# A nanobody against Crack-1

A tryptophan on a helix is the landmark of this site, with glutamines and lysines around it and strands and a lysine-bearing loop nearby. The target is Crack-1, a transposable element protein from Ixodidae (hard ticks), possibly a single domain of it. All structures and effects on binding here are computed estimates, not measurements.

Target: MELLASKYDELLVKNAEHEKQIDSLNKESAELSRKLAEKDAEITQLKATVDNVEQYSWRKNVEIHGVAQLPEEDLYQVLVDLSRKLEIKAPEKQSVEAIHRLKAKQGKIPAIIVRFRDRDERDLWLSKKKALRNEKFFINENLTTAQKQLFWQCRQVGKQKNYKFVWMTNGKIFARKIEGATGIRINTENDLAKLV

Starting nanobody: QVQLQESGGGLVQAGGSLRLSCAASGNTSDIDGMGWYRQAPGKEREFVAGIGDKGTIYADSVKGRFTISRDNAKNTVYLQMNSLKPEDTAVYYCAAVDFETWIEYWGQGTQVTVSS

This is the structural model for those sequences.
């Protein structure tokens, strides 16, 4: 009788201690969950900031698509050949700060990235890109994936809202409802609500 | 070259549900974004929903009722249409876009008819 009652009392004490431990762990778990949500939000913000900085650093770049990759190719000579098709002056070697193939998606021809010393020369290439339309070569701004998707979304909402003009220049997305109207800058997905 | 084939259209009563599928074949590595458009008789084609690596977007008229999703392993995009209304009656087109070239690919369309 006394021994059994003593063990019962010991179990009651241990159960109360376990209940306190469970409550403490639940509070700690809730606090950790709150901190994780806070850090996830911070990571999202930092990724957006890095994307903006990366996009700015690419302002002197173009992407060239459709040019078959050959063993031991001379990419500068590829640029010279392309400049003839565009009917512009061939770039001097020193005006090309960097040129290389990008890693390709499965089944795609690797794009050529070109960084010009002067943004005006880069802009000239972009301005003449339509000359290559029928030759299956494409010249585009070097854009981040986030900016490409935002631009695509802007085109969709713009079509829905009857915006006649949606365009991108220097990594900046704009929409204008009719010729002569004030352009609307689309900087984030939330800005798509400005298209009324 | 990319080919898109829609399926899942048909006749459904108002308030009902329907799921459209769009299977992509060919150079599917050229696809970065996919979406659904619709064209009612006598109207211009309008955007319904789109999906890309960075998220989804919906037209205001379908938000909350339609859900776009994709199965990258099958190169297939889906449009789950719930709470259908007679004004949702249209030919639904699947579209895909290549973000490197901005070439757009289109399916042939599938008819959705919502009866009252």
């Amino acid at each position: 009788m006394e021994l059994l009652a003593s063990k019962y009392d010991e179990l009651l004490v241990k159960n109360a201690e376990h209940e306190k431990q469970i409550d403490s762990l639940n509070k700690e778990s809730a606090e950790l969950s709150r901190k994780l949500a806070e850090k996830d939000a911070e990571i999202t913000q930092l990724k957006a900031t890095v994307d903006n900085v990366e996009q700015y650093s690419w302002r002197k770049n173009v992407e060239i698509h459709g040019v078959a990759q050959l063993p031991e190719e001379d990419l500068y000579q590829v640029l010279v050949d392309l400049s003839r098709k565009l009917e512009i002056k061939a770039p001097e070697k020193q005006s090309v700060e960097a040129i290389h193939r990008l890693k390709a998606k499965q089944g795609k021809i690797p794009a050529i990235i070109v960084r010009f010393r002067d943004r005006d020369e880069r802009d000239l290439w972009l301005s003449k890109k339509k000359a290559l339309r029928n030759e299956k070569f494409f010249i585009n701004e070097n854009l981040t994936t986030a900016q490409k998707q935002l631009f695509w979304q802007c085109r969709q909402v713009g079509k829905q809202k009857n915006y006649k003009f949606v365009w991108m220049t220097n990594g900046k997305i704009f929409a204008r409802k009719i010729e002569g109207a004030t352009g609307i800058r689309i900087n984030t997905e939330n800005d798509l609500a400005k298209l009324v | 070259q990319v080919q898109l084939q829609e399926s899942g259209g048909g006749l459904v009563q108002a308030g009902g549900s329907l799921r459209l599928s769009c299977a992509a074949s060919g150079n599917t590595s050229d696809i970065d974004g996919m979406g659904w458009y619709r064209q009612a008789p006598g109207k211009e084609r309008e955007f319904v929903a789109g999906i890309g690596d960075k998220g989804t977007i919906y037209a205001d008229s379908v938000k909350g009722r339609f859900t776009i999703s994709r199965d990258n392993a099958k190169n297939t995009v889906y449009l789950q249409m719930n709470s259908l209304k007679p004004e949702d009656t249209a030919v639904y087109y699947c579209a895909a876009v290549d973000f490197e070239t901005w070439i757009e690919y289109w399916g042939q369309g599938t008819q959705v008819t919502v009866s009252s």

Residues are numbered sequentially along each chain, not by an antibody scheme. Substitutions are always in the binder and are made on the current lead, initially the starting design.

## The helix face and the lysine loop

Does Gly50Tyr improve affinity? Gly50, in CDR2, only grazes target Trp152.

No, predicted affinity drops. The variant has no reliable docked pose, perhaps because a tyrosine ring cannot fit so near the tryptophan.

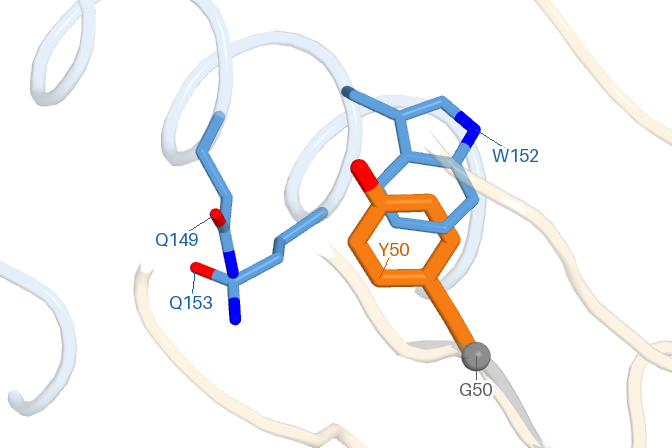
Gly50Tyr is overlaid on the earlier pose near target Gln149, Trp152 and Gln153, with the old residue gray, the new one orange and the target blue. Throughout, dashed lines are the polar contacts of just the one model drawn; the description keeps to bonds found in a majority of the models.

Is Ser29His a downgrade? Ser29, in CDR1, hydrogen-bonds to the backbone of target Gln106.

No, it is predicted to be a lateral move. Histidine bonds to the backbone of target Gly107 instead and rests against Gly107 and Lys108, apparently an even trade.

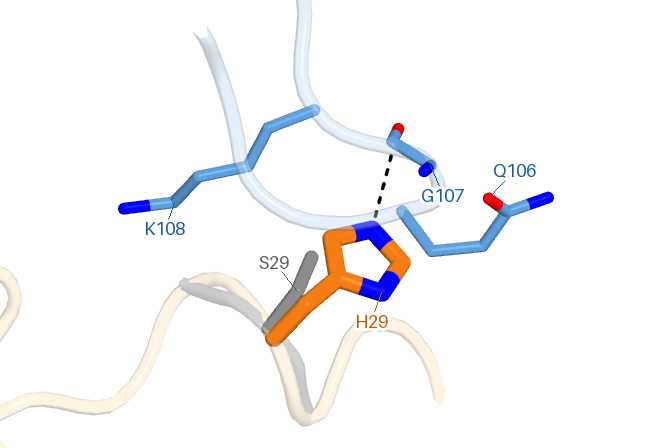
Ser29His is shown with target Gln106, Gly107 and Lys108.

With Ser29Pro and Asp32Thr together, does the binder hold on differently? Ser29 makes that backbone bond, and Asp32, also in CDR1, forms a salt bridge with target Lys105.

Not really; the modelled hold is about the same. Pro29 just brushes target Lys108, Thr32 has no lasting partner, and binder Phe47 gains contact with target Gln160. Both original polar links seem dispensable.

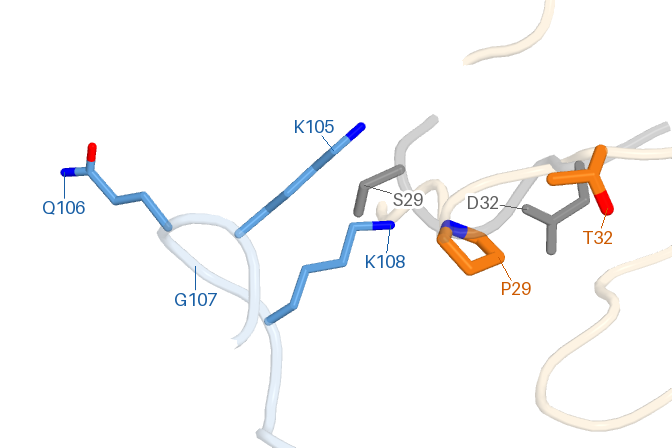
Ser29Pro and Asp32Thr are shown beside target Lys105 through Lys108.

Does Asp32Glu raise affinity? It lengthens the acid that pairs with target Lys105.

No, computed affinity falls, and no dependable pose emerges. Since the charge is unchanged, length or the effect on loop shape may be responsible.

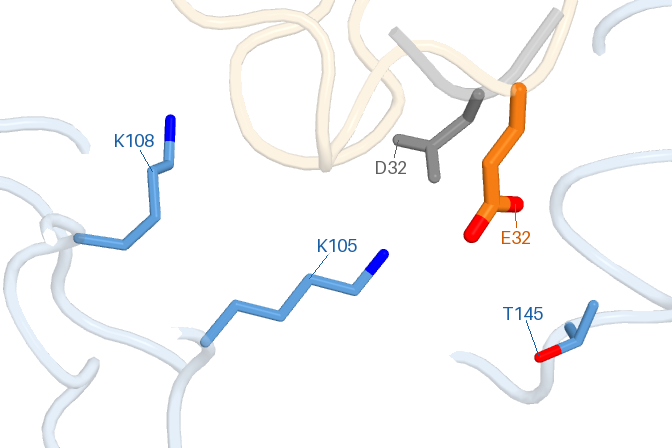
Asp32Glu is shown with target Lys105, Lys108 and Thr145.

Should Ile57Asn count as a step down? Ile57, in CDR2, lies against target Gln153.

No, the prediction is essentially level. Asparagine hydrogen-bonds to target Gln156, which plausibly offsets the lost packing.

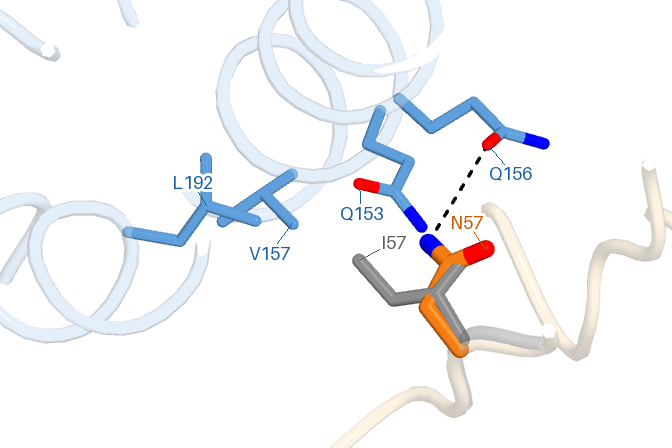
Ile57Asn is shown with target Gln153, Gln156 and Val157.

## Around the target's tryptophan

Do Asp32Ile and Trp102Gln change the binder's grip? Asp32 pairs with target Lys105, while Trp102, in CDR3, nestles against target Lys148, Phe151 and Trp152.

Yes, the predicted grip is far weaker, with no trustworthy pose. Losing a broad ring from an aromatic patch is a likely cause, but neither substitution is tested alone.

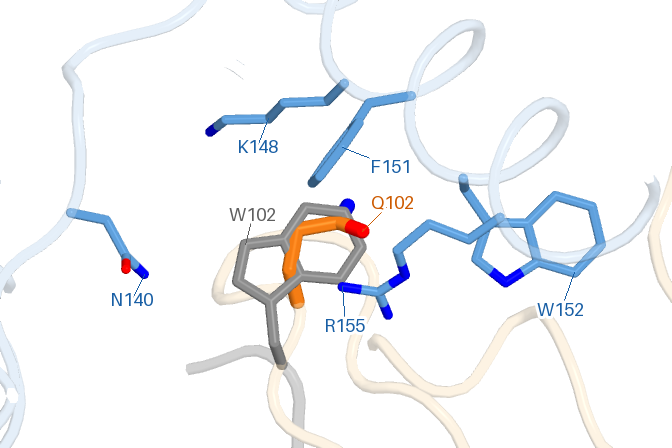
Trp102Gln is shown with target Lys148, Phe151, Trp152 and Arg155.

Does Met34Ile improve affinity? Met34, in CDR1, makes only glancing contact with target Trp152.

Yes, predicted affinity improves, and this becomes the current lead. Isoleucine touches Trp152 just as lightly, while binder Ser29 now rests on target Lys105. The contacts explain little; the branched side chain may settle CDR1 differently.

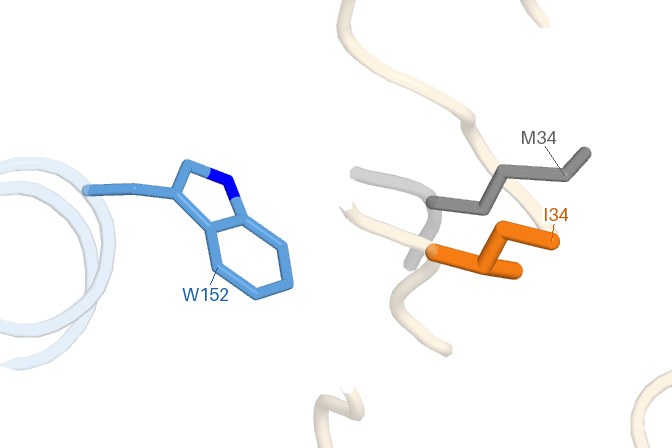
Met34Ile is shown beside target Trp152.

Is the variant with Ile34Thr and Glu100Gly a downgrade? Ile34 skims target Trp152. Glu100, in CDR3, packs against and hydrogen-bonds to target His65, forms a salt bridge with Lys148 and bonds through its backbone to Asn140, but sits near the like charge of target Glu63.

No, it is a large predicted upgrade, and both substitutions are carried forward. Thr34 still skims Trp152, and Gly100 keeps only the backbone bond. Binder Thr101 gains contact with target His65, while binder Asp30 loses its salt bridge to target Lys108. Relief of crowding and repulsion may let CDR3 seat better, though Thr34 could share the credit.

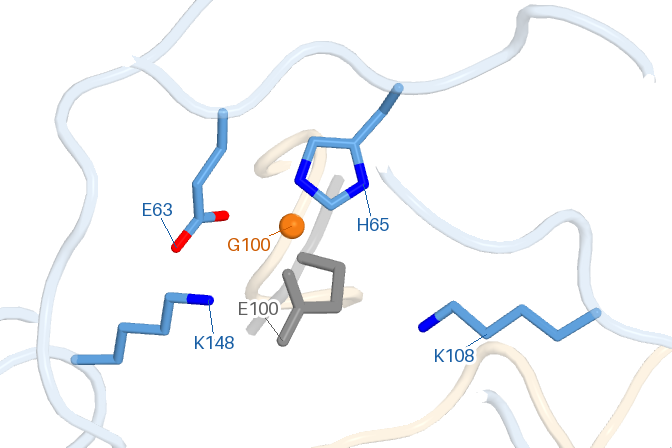
Glu100Gly is shown with target Glu63, His65, Lys108 and Lys148.

Do Gly55Thr and Phe99Thr alter the hold? The backbone of Gly55, in CDR2, bonds to target Gln149, and Phe99, in CDR3, covers target Lys148, Gln149 and Trp152.

Yes, the modelled hold loosens. Thr99 reaches only Lys148, and Thr55 leans on target Gln153. The backbone bonds from binder positions 53 to 55 to Gln149 disappear, although Asp30 regains its salt bridge. Either the missing ring or the disturbed CDR2 could be responsible.

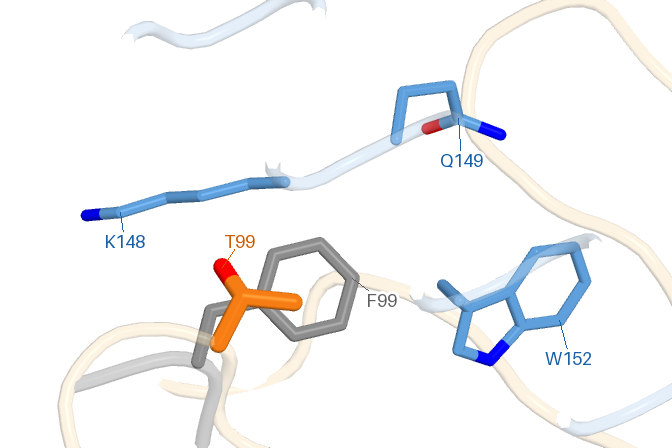
Phe99Thr is shown with target Lys148, Gln149 and Trp152.

Do Gly52Ala and Asp53Gly, both in CDR2, raise affinity? Gly52 lightly touches target Gln149 and Trp152, and the Asp53 backbone bonds to Gln149.

No, predicted affinity is steady. Ala52 presses on Trp152, but Gly53 and binder Lys54 lose their backbone bonds to Gln149. New packing may balance the lost bonds.

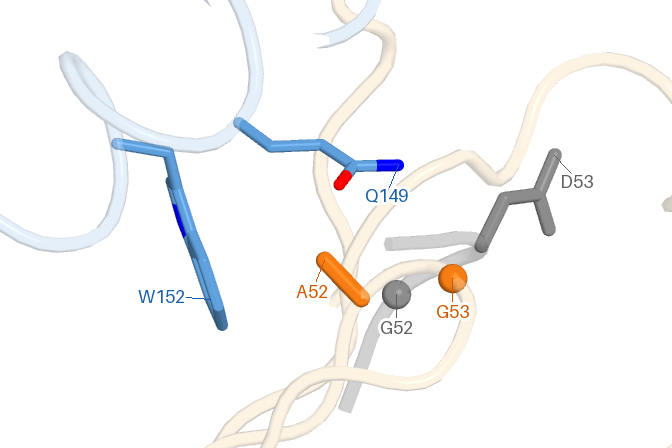
Gly52Ala and Asp53Gly are shown with target Gln149 and Trp152.

## The strands and the helix

Is combining Asp30Ile with Gly100Asp a step down? Asp30, in CDR1, now only brushes target Lys108, and Gly100 bonds through its backbone to target Asn140.

Yes, it is a predicted downgrade. Ile30 packs against Lys108. Asp100 keeps the backbone bond and forms salt bridges with target Lys108 and Lys148, but puts an acid near target Glu63 again and takes over binder Thr101's contact with target His65. Crowding and repulsion may outweigh the bridges, though Ile30 could also contribute.

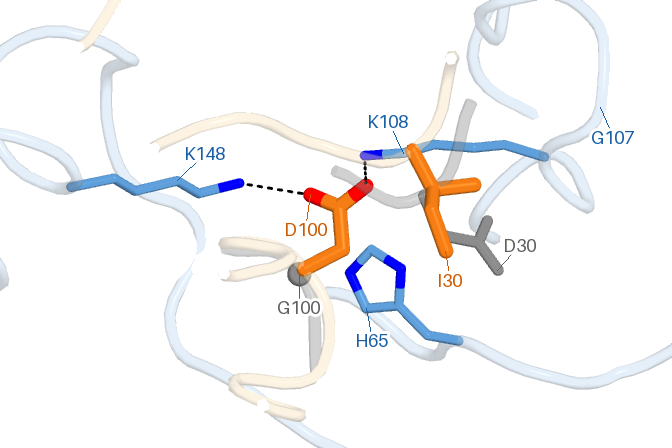
Gly100Asp and Asp30Ile are shown with target His65, Gly107, Lys108 and Lys148.

Does Gly52Ala alone change the grip? Gly52 sits just within reach of target Gln149 and Trp152.

Not really; the computed grip is much as before. The methyl group packs against both, while binder Gly55 loses its bond to Gln149 and Lys54 leaves target Thr145. There seems to be room for alanine, but no net benefit.

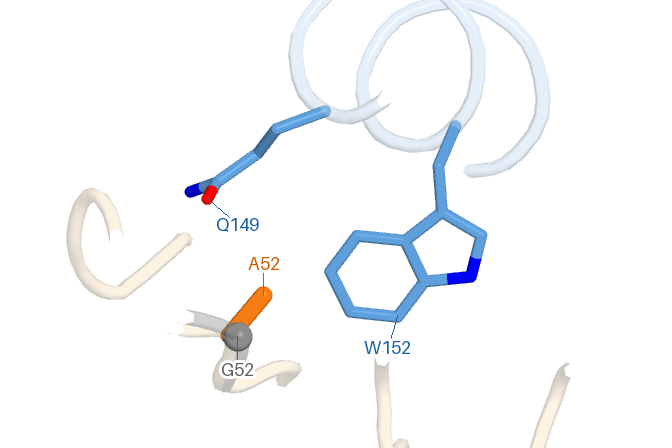
Gly52Ala is shown with target Gln149 and Trp152.

Does Gly100Phe improve affinity? Gly100 offers only its backbone bond to target Asn140.

No, predicted affinity drops. The bond survives and the ring meets target Glu63, His65, Phe138 and Asn140, but binder Ile103 loses contact with Phe138. Phenylalanine is uncharged, so repulsion cannot be the whole story at this position. Glycine's small size or flexibility probably matters.

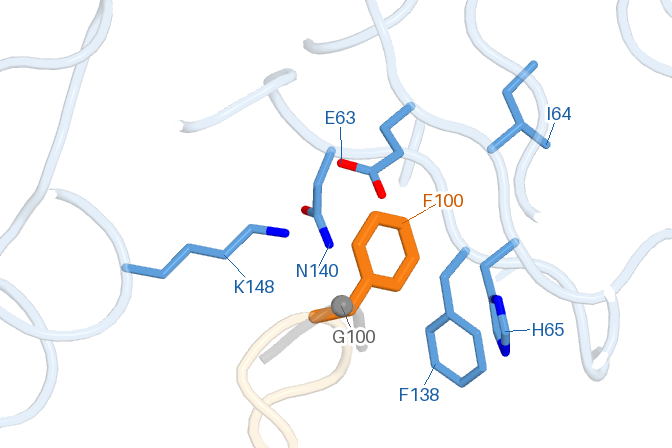
Gly100Phe is shown with target Glu63, His65, Phe138 and Asn140.

## The rim of the interface

Is Asp32Glu a downgrade on the current lead? Here Asp32 only grazes target Lys105 and Lys108.

Yes, it is again predicted to be worse. Glutamate merely brushes Lys108, and binder Asp53 and Gly55 lose their bonds to target Gln149, although binder Glu104 gains a salt bridge with target Lys159. The longer side chain may shift how the neighboring loops sit.

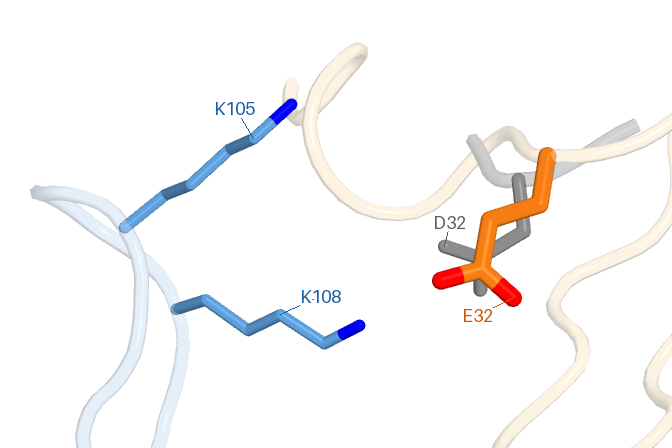
Asp32Glu is shown with target Lys105 and Lys108.

Does Ile57Leu change the hold? Ile57 now rests on target Gln153 and Val157.

Not really; the modelled hold is similar. Leucine covers the same residues, suggesting that exact shape matters little here.

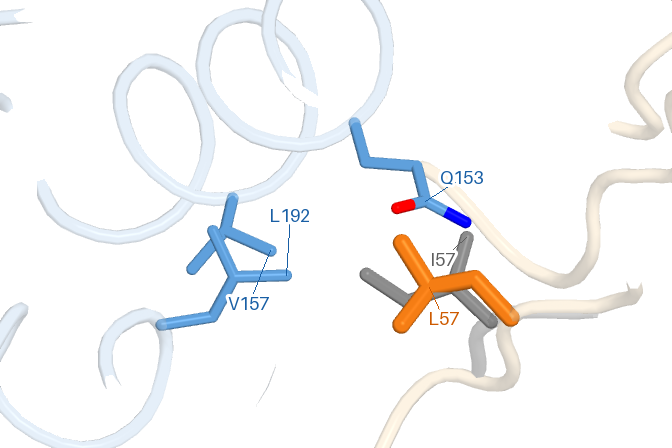
Ile57Leu is shown with target Gln153, Val157 and Leu192.

Do Ile57Glu and Thr101Ile raise affinity? Ile57 lies on target Gln153 and Val157, and Thr101, in CDR3, on target His65 and Phe138.

No, predicted affinity falls sharply, and no credible pose is found. A charge beside valine may be costly, or isoleucine may crowd the strands; the two effects cannot be separated.

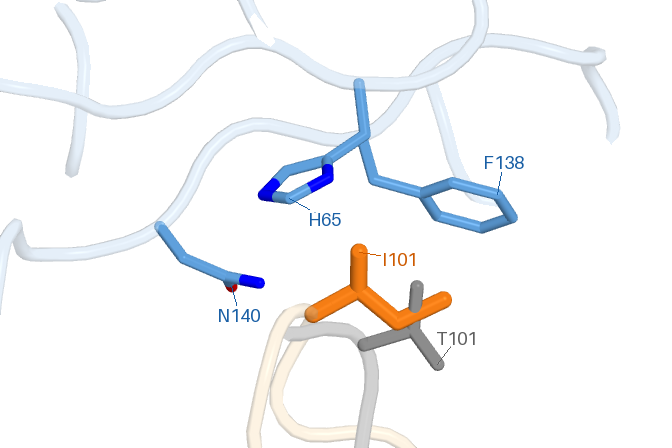
Thr101Ile is shown with target His65, Phe138 and Asn140.

## What this target wants

The best design carries Met34Thr and Glu100Gly. It is predicted to bind far better than the start, with a confidently modelled interface.

Final nanobody: QVQLQESGGGLVQAGGSLRLSCAASGNTSDIDGTGWYRQAPGKEREFVAGIGDKGTIYADSVKGRFTISRDNAKNTVYLQMNSLKPEDTAVYYCAAVDFGTWIEYWGQGTQVTVSS

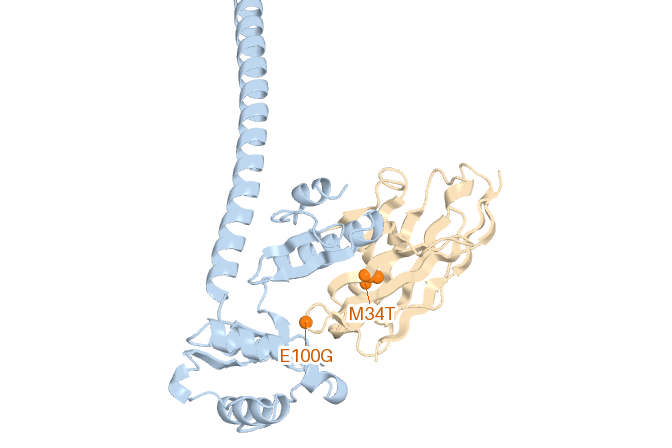
The whole final complex shows the target in pale blue, the binder in pale orange and the changed side chains as orange spheres.

The predictions favor a nonpolar CDR3 core, with binder Val97, Phe99 and Trp102 around target Trp152. Variants that replace either aromatic fare worse, though each carries a second substitution. At the target's strands they favor Gly100, whose backbone bonds to Asn140, with Thr101 and Ile103 against Phe138. Threonine at position 34 accompanies the largest gain.

Polar contacts surround this core. The binder's CDR2 backbone bonds to target Gln149 and its Tyr37 to Gln156, while its Asp60, Asp98 and Glu104 pair with target Lys161, Lys108 and Arg155, respectively. Binder position 29 is tolerant, 52 accepts alanine, and 57 accepts leucine or asparagine.

The predictions disfavor tyrosine at binder position 50, glutamate at 32, the pairing of Glu57 with Ile101, and bulky or probably acidic side chains at 100. At this site, added contacts appear to count for less than letting the loops fit.